Student: The target is a ketosteroid isomerase from Cyanobacteriota, with this sequence: MPEASVQTLRVAEVAFQAFTQGLASGEWSPFLDQLSDDFTFWFPAGSFKGLNHGKEKAKAFFELASSLFPEGLTLTILQVVSNSTTVVFEVRSSGLMAGHPYENQAAIAFDVRDNKICAYREYLGVVFQLGQ

The starting design is an 81-residue minibinder: SREERERKALIAEIRAALRILKRAIEIAKNAGGPKENIEMLESAYRMLEELLELAENNEIKDSEAASRKLYKAFKILVEAA

Modelled complex:
């Protein structure tokens, strides 16, 4: 339904703006407020590898992400693809890790239900390679 | 001097990396993260502590080896955190 897809995009874009702000500033409450109580997230590596349940664990994950980049991580949207329930943001990220340049690309999927984000999946692209 | 500026820059970079590693270790432990990931982060932390001591005492003899250690710590941070 075209109307449902438009609403799905609107909810996801509001949440994505809050997500971007969380990465820039470390303030995650605005993004966490967009998540459903049964929110899950999936990440391919690290301390939160696999499927993770609940907003308490989500808070820890997103706080870890922003803590790696104390000066902020900047996202550039490369493309947005959506259907009636899911929005995928293809992004390029850049920032400094302890003064060292970091870059990555990722696809971040938001599933939307009842005007909330009920699932987050992140698929990492090429990881920054020092001294290539 | 150039050498003194380079040493001070290295010290600042190592200290920043240690702060990030410490926070990442705290978060991973509190979230019940995989023990091997936490051990890798802690090993990187100790490696950089040793490097910091050498840099602060002006005892770095091989600047390329120091840079390789710092790079290794960043790789661990990206992969294990």
């Amino acid at each position: 339904m075209p109307e449902a897809s438009v609403q799905t995009l609107r909810v996801a874009e509001v949440a994505f703006q809050a997500f971007t702000q969380g990465l820039a500033s470390g303030e995650w409450s605005p993004f966490l407020d967009q998540l459903s109580d049964d929110f899950t997230f999936w990440f391919p590596a690290g301390s939160f590898k696999g499927l993770n349940h609940g907003k308490e664990k989500a808070k820890a994950f997103f706080e870890l992400a922003s803590s790696l980049f104390p000066e902020g991580l900047t996202l550039t949207i490369l493309q947005v693809v959506s259907n009636s329930t899911t929005v995928v943001f293809e992004v390029r990220s850049s920032g400094l890790m302890a003064g060292h340049p970091y870059e990555n690309q990722a696809a971040i999927a938001f599933d939307v239900r009842d005007n909330k984000i009920c699932a987050y999946r992140e698929y990492l692209g090429v990881v920054f390679q020092l001294g290539q | 001097s150039r050498e003194e500026r380079e040493r001070k820059a290295l010290i600042a970079e190592i200290r920043a990396a240690l702060r990030i590693l410490k926070r990442a270790i705290e978060i991973a432990k509190n979230a019940g993260g995989p023990k091997e990931n936490i051990e890798m982060l802690e090993s990187a932390y100790r490696m950089l502590e040793e490097l910091l001591e050498l840099a602060e005492n002006n005892e770095i003899k091989d600047s390329e080896a120091a840079s390789r250690k710092l790079y290794k710590a960043f790789k661990i941070l990206v992969e294990a955190a």

Where does it sit?

Tutor: Against a largely hydrophobic patch formed by target F48, L64, L68, P70, M97 and A98, with polar groups at S47, E63 and H100. All structures and outcomes here are computed predictions, not measurements.

Student: In binder helix 1, A16 rests on target A98, while N37 in helix 2 hydrogen-bonds to the target's G46 backbone. Is A16L with N37S predicted to improve or worsen binding?

Tutor: To worsen it greatly. No reliable bound arrangement emerges. Leucine may fit poorly, or serine may be too short for that bond, but the pair cannot separate these explanations.

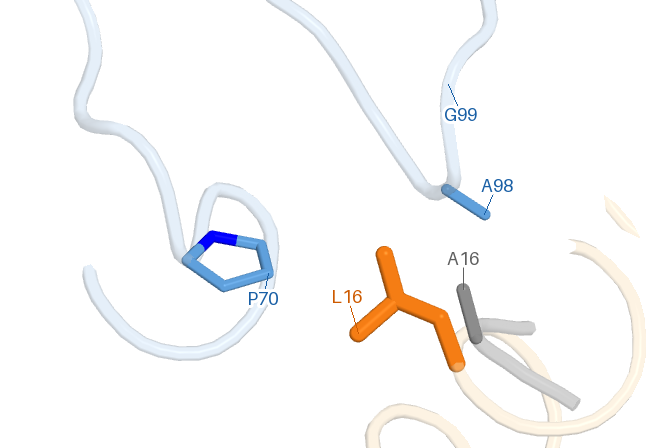
A16L near target P70, A98 and G99, with the old side chain gray, the new one orange and target residues blue. Only one of the repeated predictions is pictured each time, with dashes for its possible hydrogen bonds; the description keeps to bonds found in a majority of the models.

Student: Does A16Q with F74N strengthen predicted binding? A16 meets target A98, and F74 in helix 3 lies against target M97, A98 and H100.

Tutor: No, it gets much weaker, and the binder's placement becomes uncertain. Losing an aromatic ring from a hydrophobic surface is a plausible cause, though glutamine may contribute.

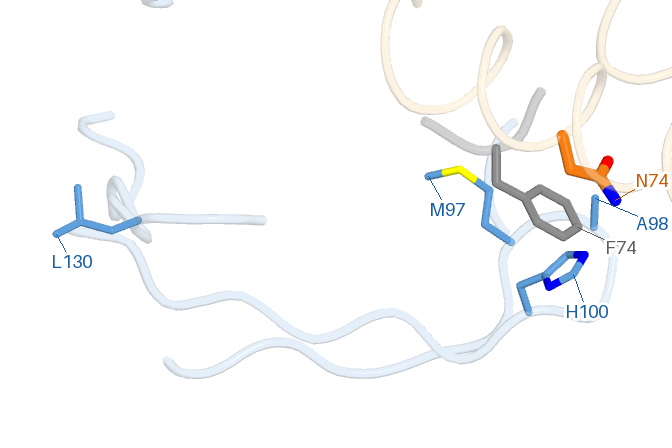
F74N beside target M97, A98 and H100.

Student: In helix 1, E13 hydrogen-bonds to target H100 and R23 forms a salt bridge with target E63. Would E13V with R23V bind better or worse than the reference, our best design so far?

Tutor: Far worse, by prediction, with no dependable docking. Valine can make neither polar interaction and suits helices poorly, so either effect could matter.

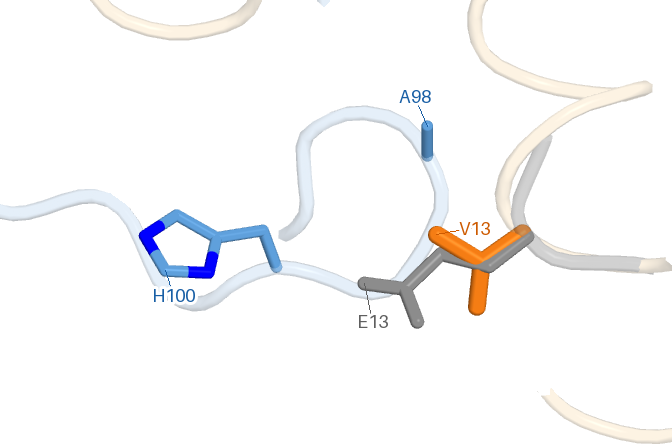
E13V near target A98 and H100.

Student: Does E13I alone, replacing that partner of target H100, improve or worsen modelled binding?

Tutor: It worsens it. Isoleucine only grazes target A98, which probably fails to repay the lost hydrogen bond.

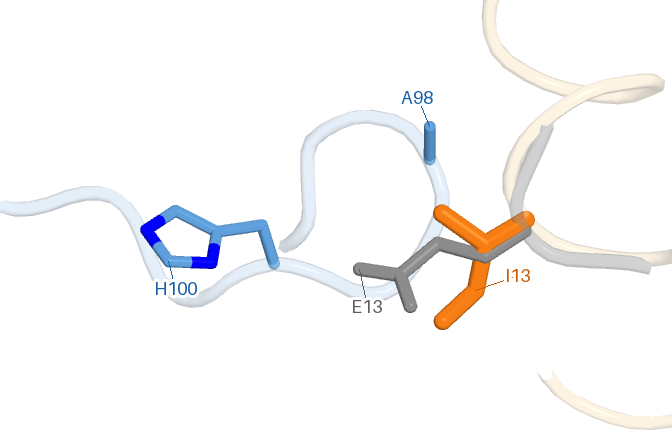
E13I near target A98 and H100.

Student: L77 in helix 3 nestles against target L68 and M97. Does L77V strengthen binding?

Tutor: No, predicted binding gets much weaker, with no convincing complex. This single substitution suggests that leucine's reach, or its preference for helices, matters here.

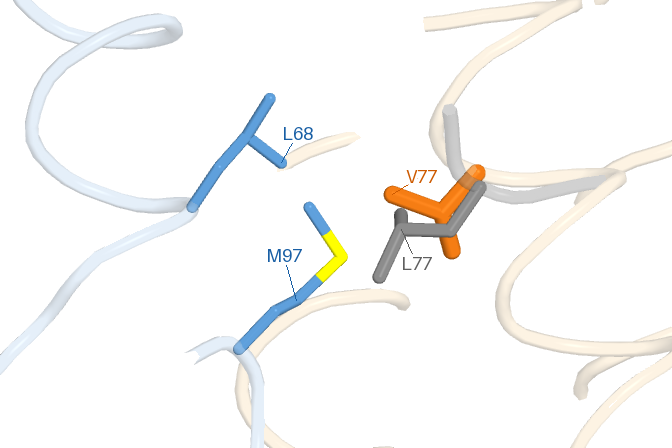
L77V beside target L68 and M97.

Student: A28 in helix 1 just brushes target S47. Would A28L bind better or worse than the reference?

Tutor: Far better in the predictions, so this candidate becomes the reference. L28 packs against target S47, F48 and L64, probably filling unused hydrophobic space. Binder N37 moves its hydrogen bond from target G46 to S47, while the R23 salt bridge and A31's contact with target F48 disappear.

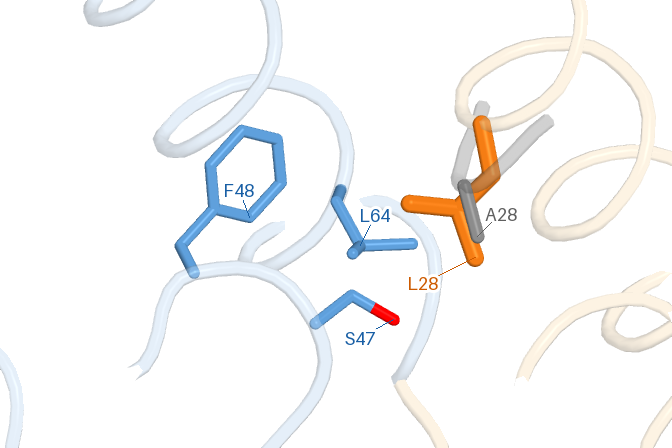
A28L among target S47, F48 and L64.

Student: Y71 in helix 3 has no lasting target contact in this reference. Does Y71R improve or worsen binding?

Tutor: Neither; the prediction looks neutral. Arginine finds no stable partner either, which may be why.

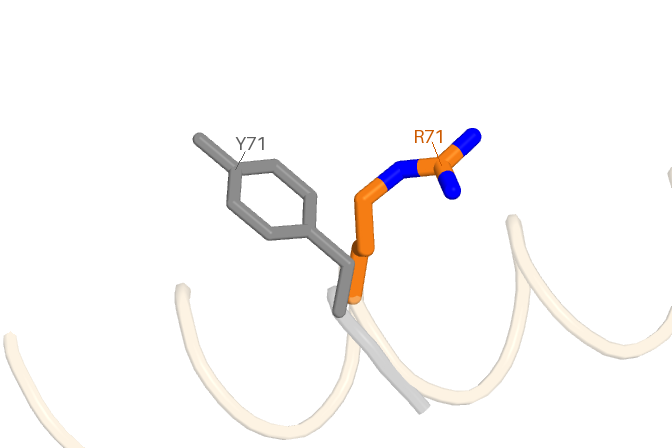
Y71R, with no target residue near enough to draw.

Student: A16 rests on target A98, which its helix 1 neighbour A17 only skims. Does A16M with A17L strengthen binding?

Tutor: Yes, predicted binding strengthens, and both join A28L in the reference. M16 reaches target A98 and G99, while L17 still only skims A98. The R23 salt bridge returns, though binder E13 loses packing on target H100, as do L77 and V78 on target M97. Methionine's flexible reach may help, but neither substitution is isolated. Evidently position 16 can hold more than alanine.

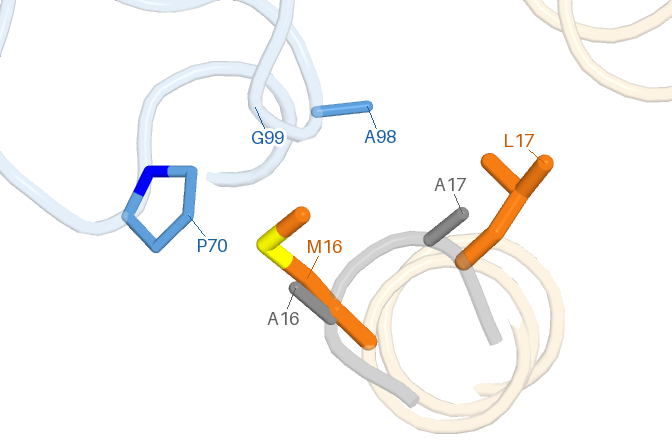
A16M and A17L near target P70, A98 and G99.

Student: A24 in helix 1 lightly touches target L64, and the binder's loop residue P34 sits on target S47. Would A24L with P34S bind better or worse?

Tutor: Worse than the reference, as modelled. L24 packs against target L64 and L68, and binder A81 gains L68, but I20 loses it and S34 holds no steady contact. Leucine may displace I20, or losing proline may loosen the loop.

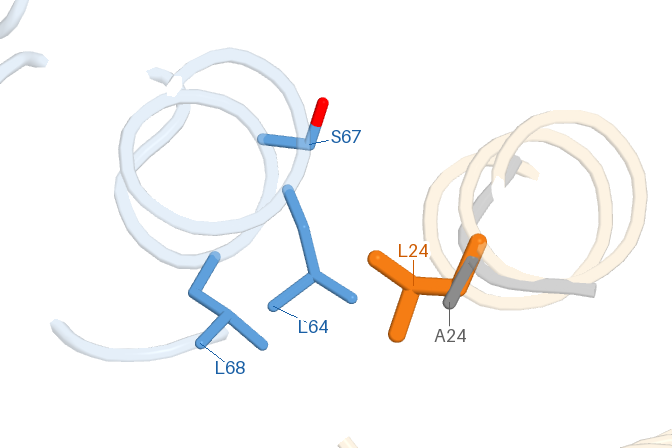
A24L beside target L64, S67 and L68.

Student: In helix 3, V78 grazes target M97 and A80's backbone hydrogen-bonds to target S47. Does V78L with A80Y improve or worsen binding?

Tutor: Neither; computed binding is similar, so the reference stays. L78 packs against M97, and Y80 keeps the bond, which needs no particular side chain. Binder E13 and L17 gain packing, but M16 loses target G99 and the R23 salt bridge breaks, so the changes may cancel.

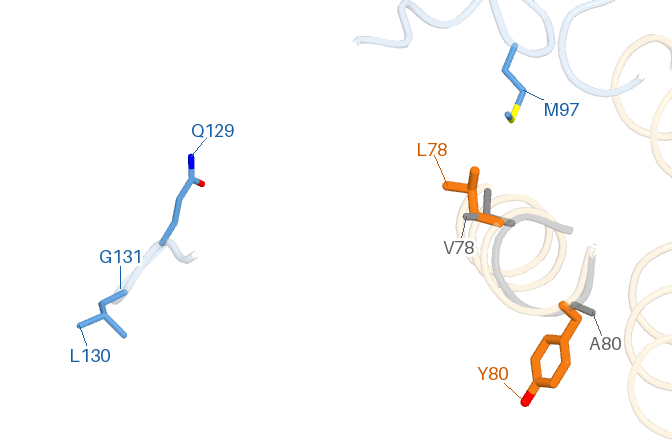
V78L and A80Y with target M97, Q129, L130 and G131.

Student: Binder E13 now only brushes target H100. Does E13N strengthen binding?

Tutor: No, predicted binding stays about the same. N13 has no persistent contact. Unlike with E13I in the starting design, there seems to be little interaction left to lose.

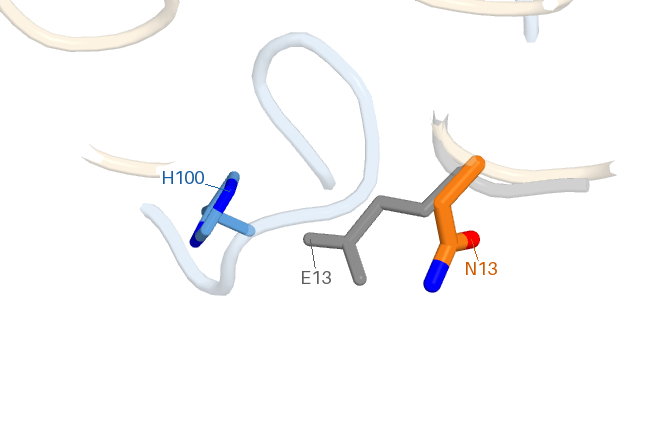
E13N near target H100.

Student: E79 in helix 3 scarcely reaches target G46. Would E79Q bind better or worse than the reference?

Tutor: Neither; it is expected to bind about the same. Glutamine makes the same faint contact, suggesting the charge matters little.

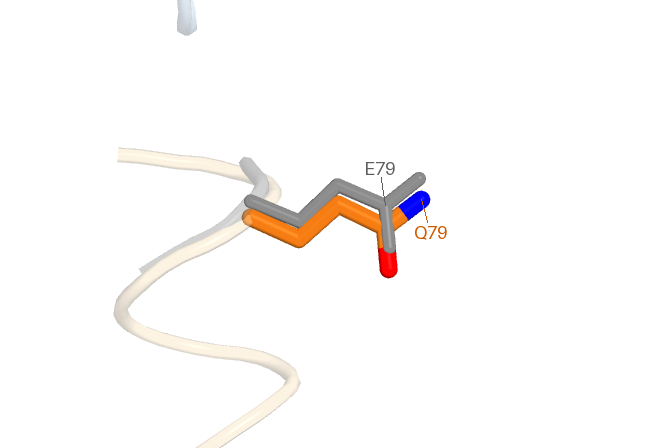
E79Q, with no target residue close enough to show.

Student: In the current reference, binder Y71 lies against target Q132, and E79 grazes G46. Does Y71R with E79Q improve or worsen binding?

Tutor: Neither; it looks neutral in the model. R71 loses the Q132 contact and Q79 still grazes G46, so that tyrosine packing appears dispensable.

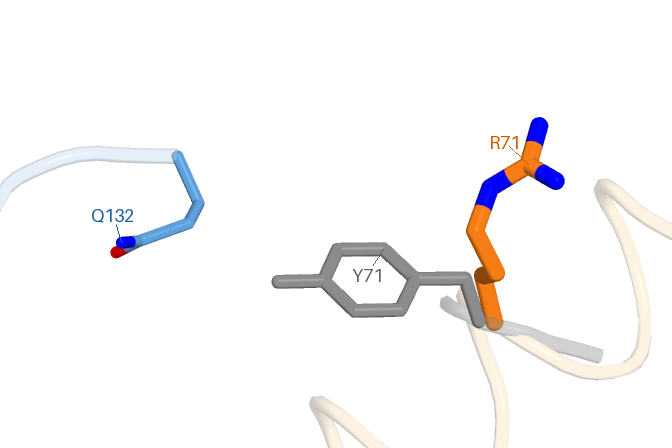
Y71R near target Q132.

Student: K75 in helix 3 has no consistent target partner. Does K75Y strengthen binding?

Tutor: No, predicted binding gets weaker. Tyrosine has no consistent partner either, so the contacts don't explain this result.

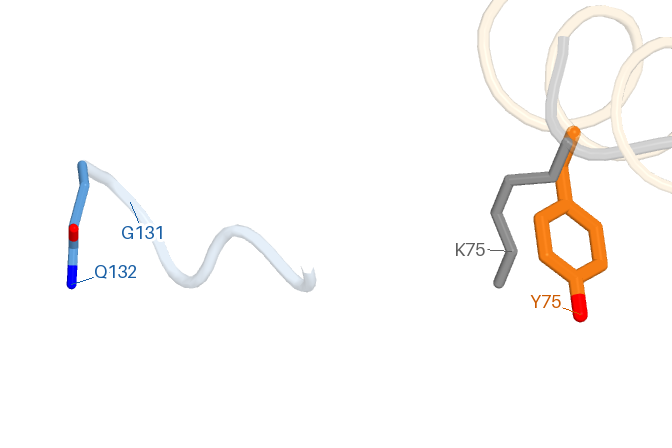
K75Y near target G131 and Q132.

Student: Binder L28 packs against target S47, F48 and L64, while N37 both touches and hydrogen-bonds to S47. Would L28Y with N37S bind better or worse?

Tutor: Far worse than the reference, by prediction. Y28 keeps those neighbours, and both new residues hydrogen-bond to S47. However, binder positions 34 and 37 stop packing on S47, and A81 loses its backbone bond there while gaining target L68. Tyrosine's bulk may disturb the fit against this loop, but N37S also appears in an earlier poor candidate, so either could be responsible.

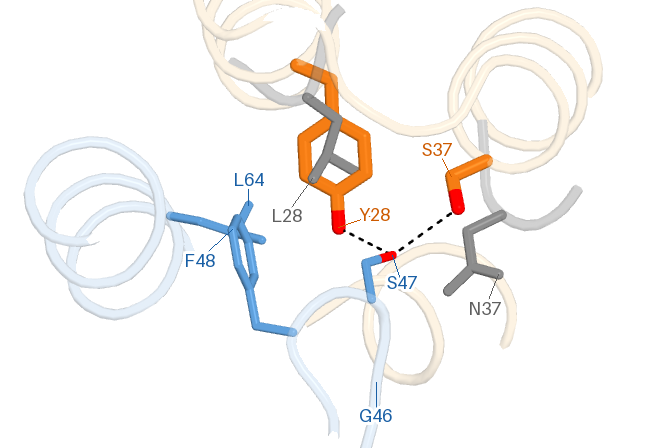
L28Y and N37S among target G46, S47, F48 and L64.

Student: With binder Y71 against target Q132 and V78 just reaching target M97, does Y71R with V78L improve or worsen binding?

Tutor: Neither; the prediction is about level. R71 lets go of Q132, while L78 and L77 pack against M97. Binder E13 and L17 gain packing on target H100 and A98 respectively, but the R23 salt bridge is lost. Again, gains and losses may balance.

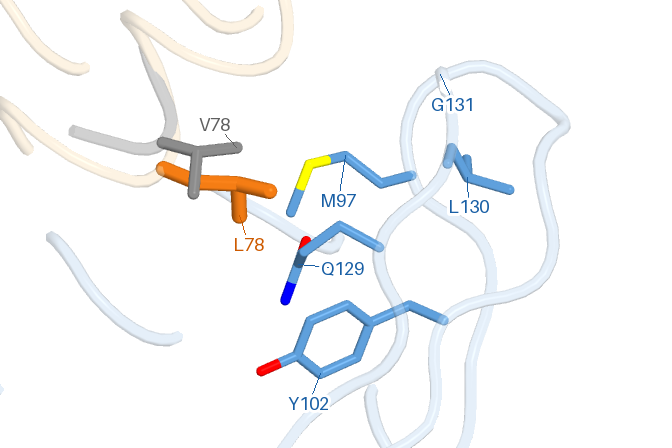
V78L near target M97, Y102 and L130.

Student: Which design comes out best overall?

Tutor: The one carrying A16M, A17L and A28L, predicted to bind far better than the start, with a confidently modelled interface: SREERERKALIAEIRMLLRILKRAIEILKNAGGPKENIEMLESAYRMLEELLELAENNEIKDSEAASRKLYKAFKILVEAA

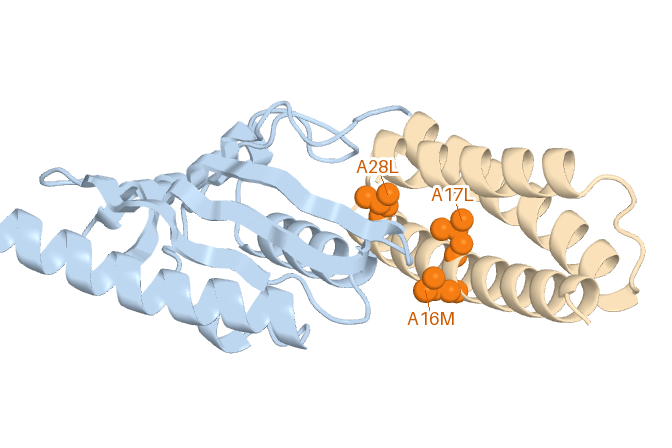
The final complex, with the target pale blue, the binder pale orange and the A16M, A17L and A28L side chains as orange spheres.

Student: What does this target want from a binder?

Tutor: The predictions favor well-fitted hydrophobic side chains along helices 1 and 3. The clearest case is leucine at binder position 28, against target S47, F48 and L64. Binder I27 covers target A60, E63 and L64, while I20 covers L68, P70 and A98. Methionine at 16, paired with leucine at 17, extends the interface to target G99. Helix 3 supplies aromatic F74 against target M97, A98 and H100, and L77 against target L68.

Around that core, the favored design holds target S47 through P34 packing and hydrogen bonds from N37 and the A80 and A81 backbones. Positively charged R23 pairs with target E63, although A28L improves predicted binding even while losing that bridge.

The predictions argue against valine at 77, tyrosine at 75 and, in the starting design, isoleucine at 13. A16L, A16Q, F74N, E13V, R23V, A24L, P34S, L28Y and N37S deserve caution, though each fares badly only as part of a pair. The substitutions tried at 71, 78, 79 and 80 change little. Added packing seems most useful where it fills space without disturbing the core or the hold on target S47.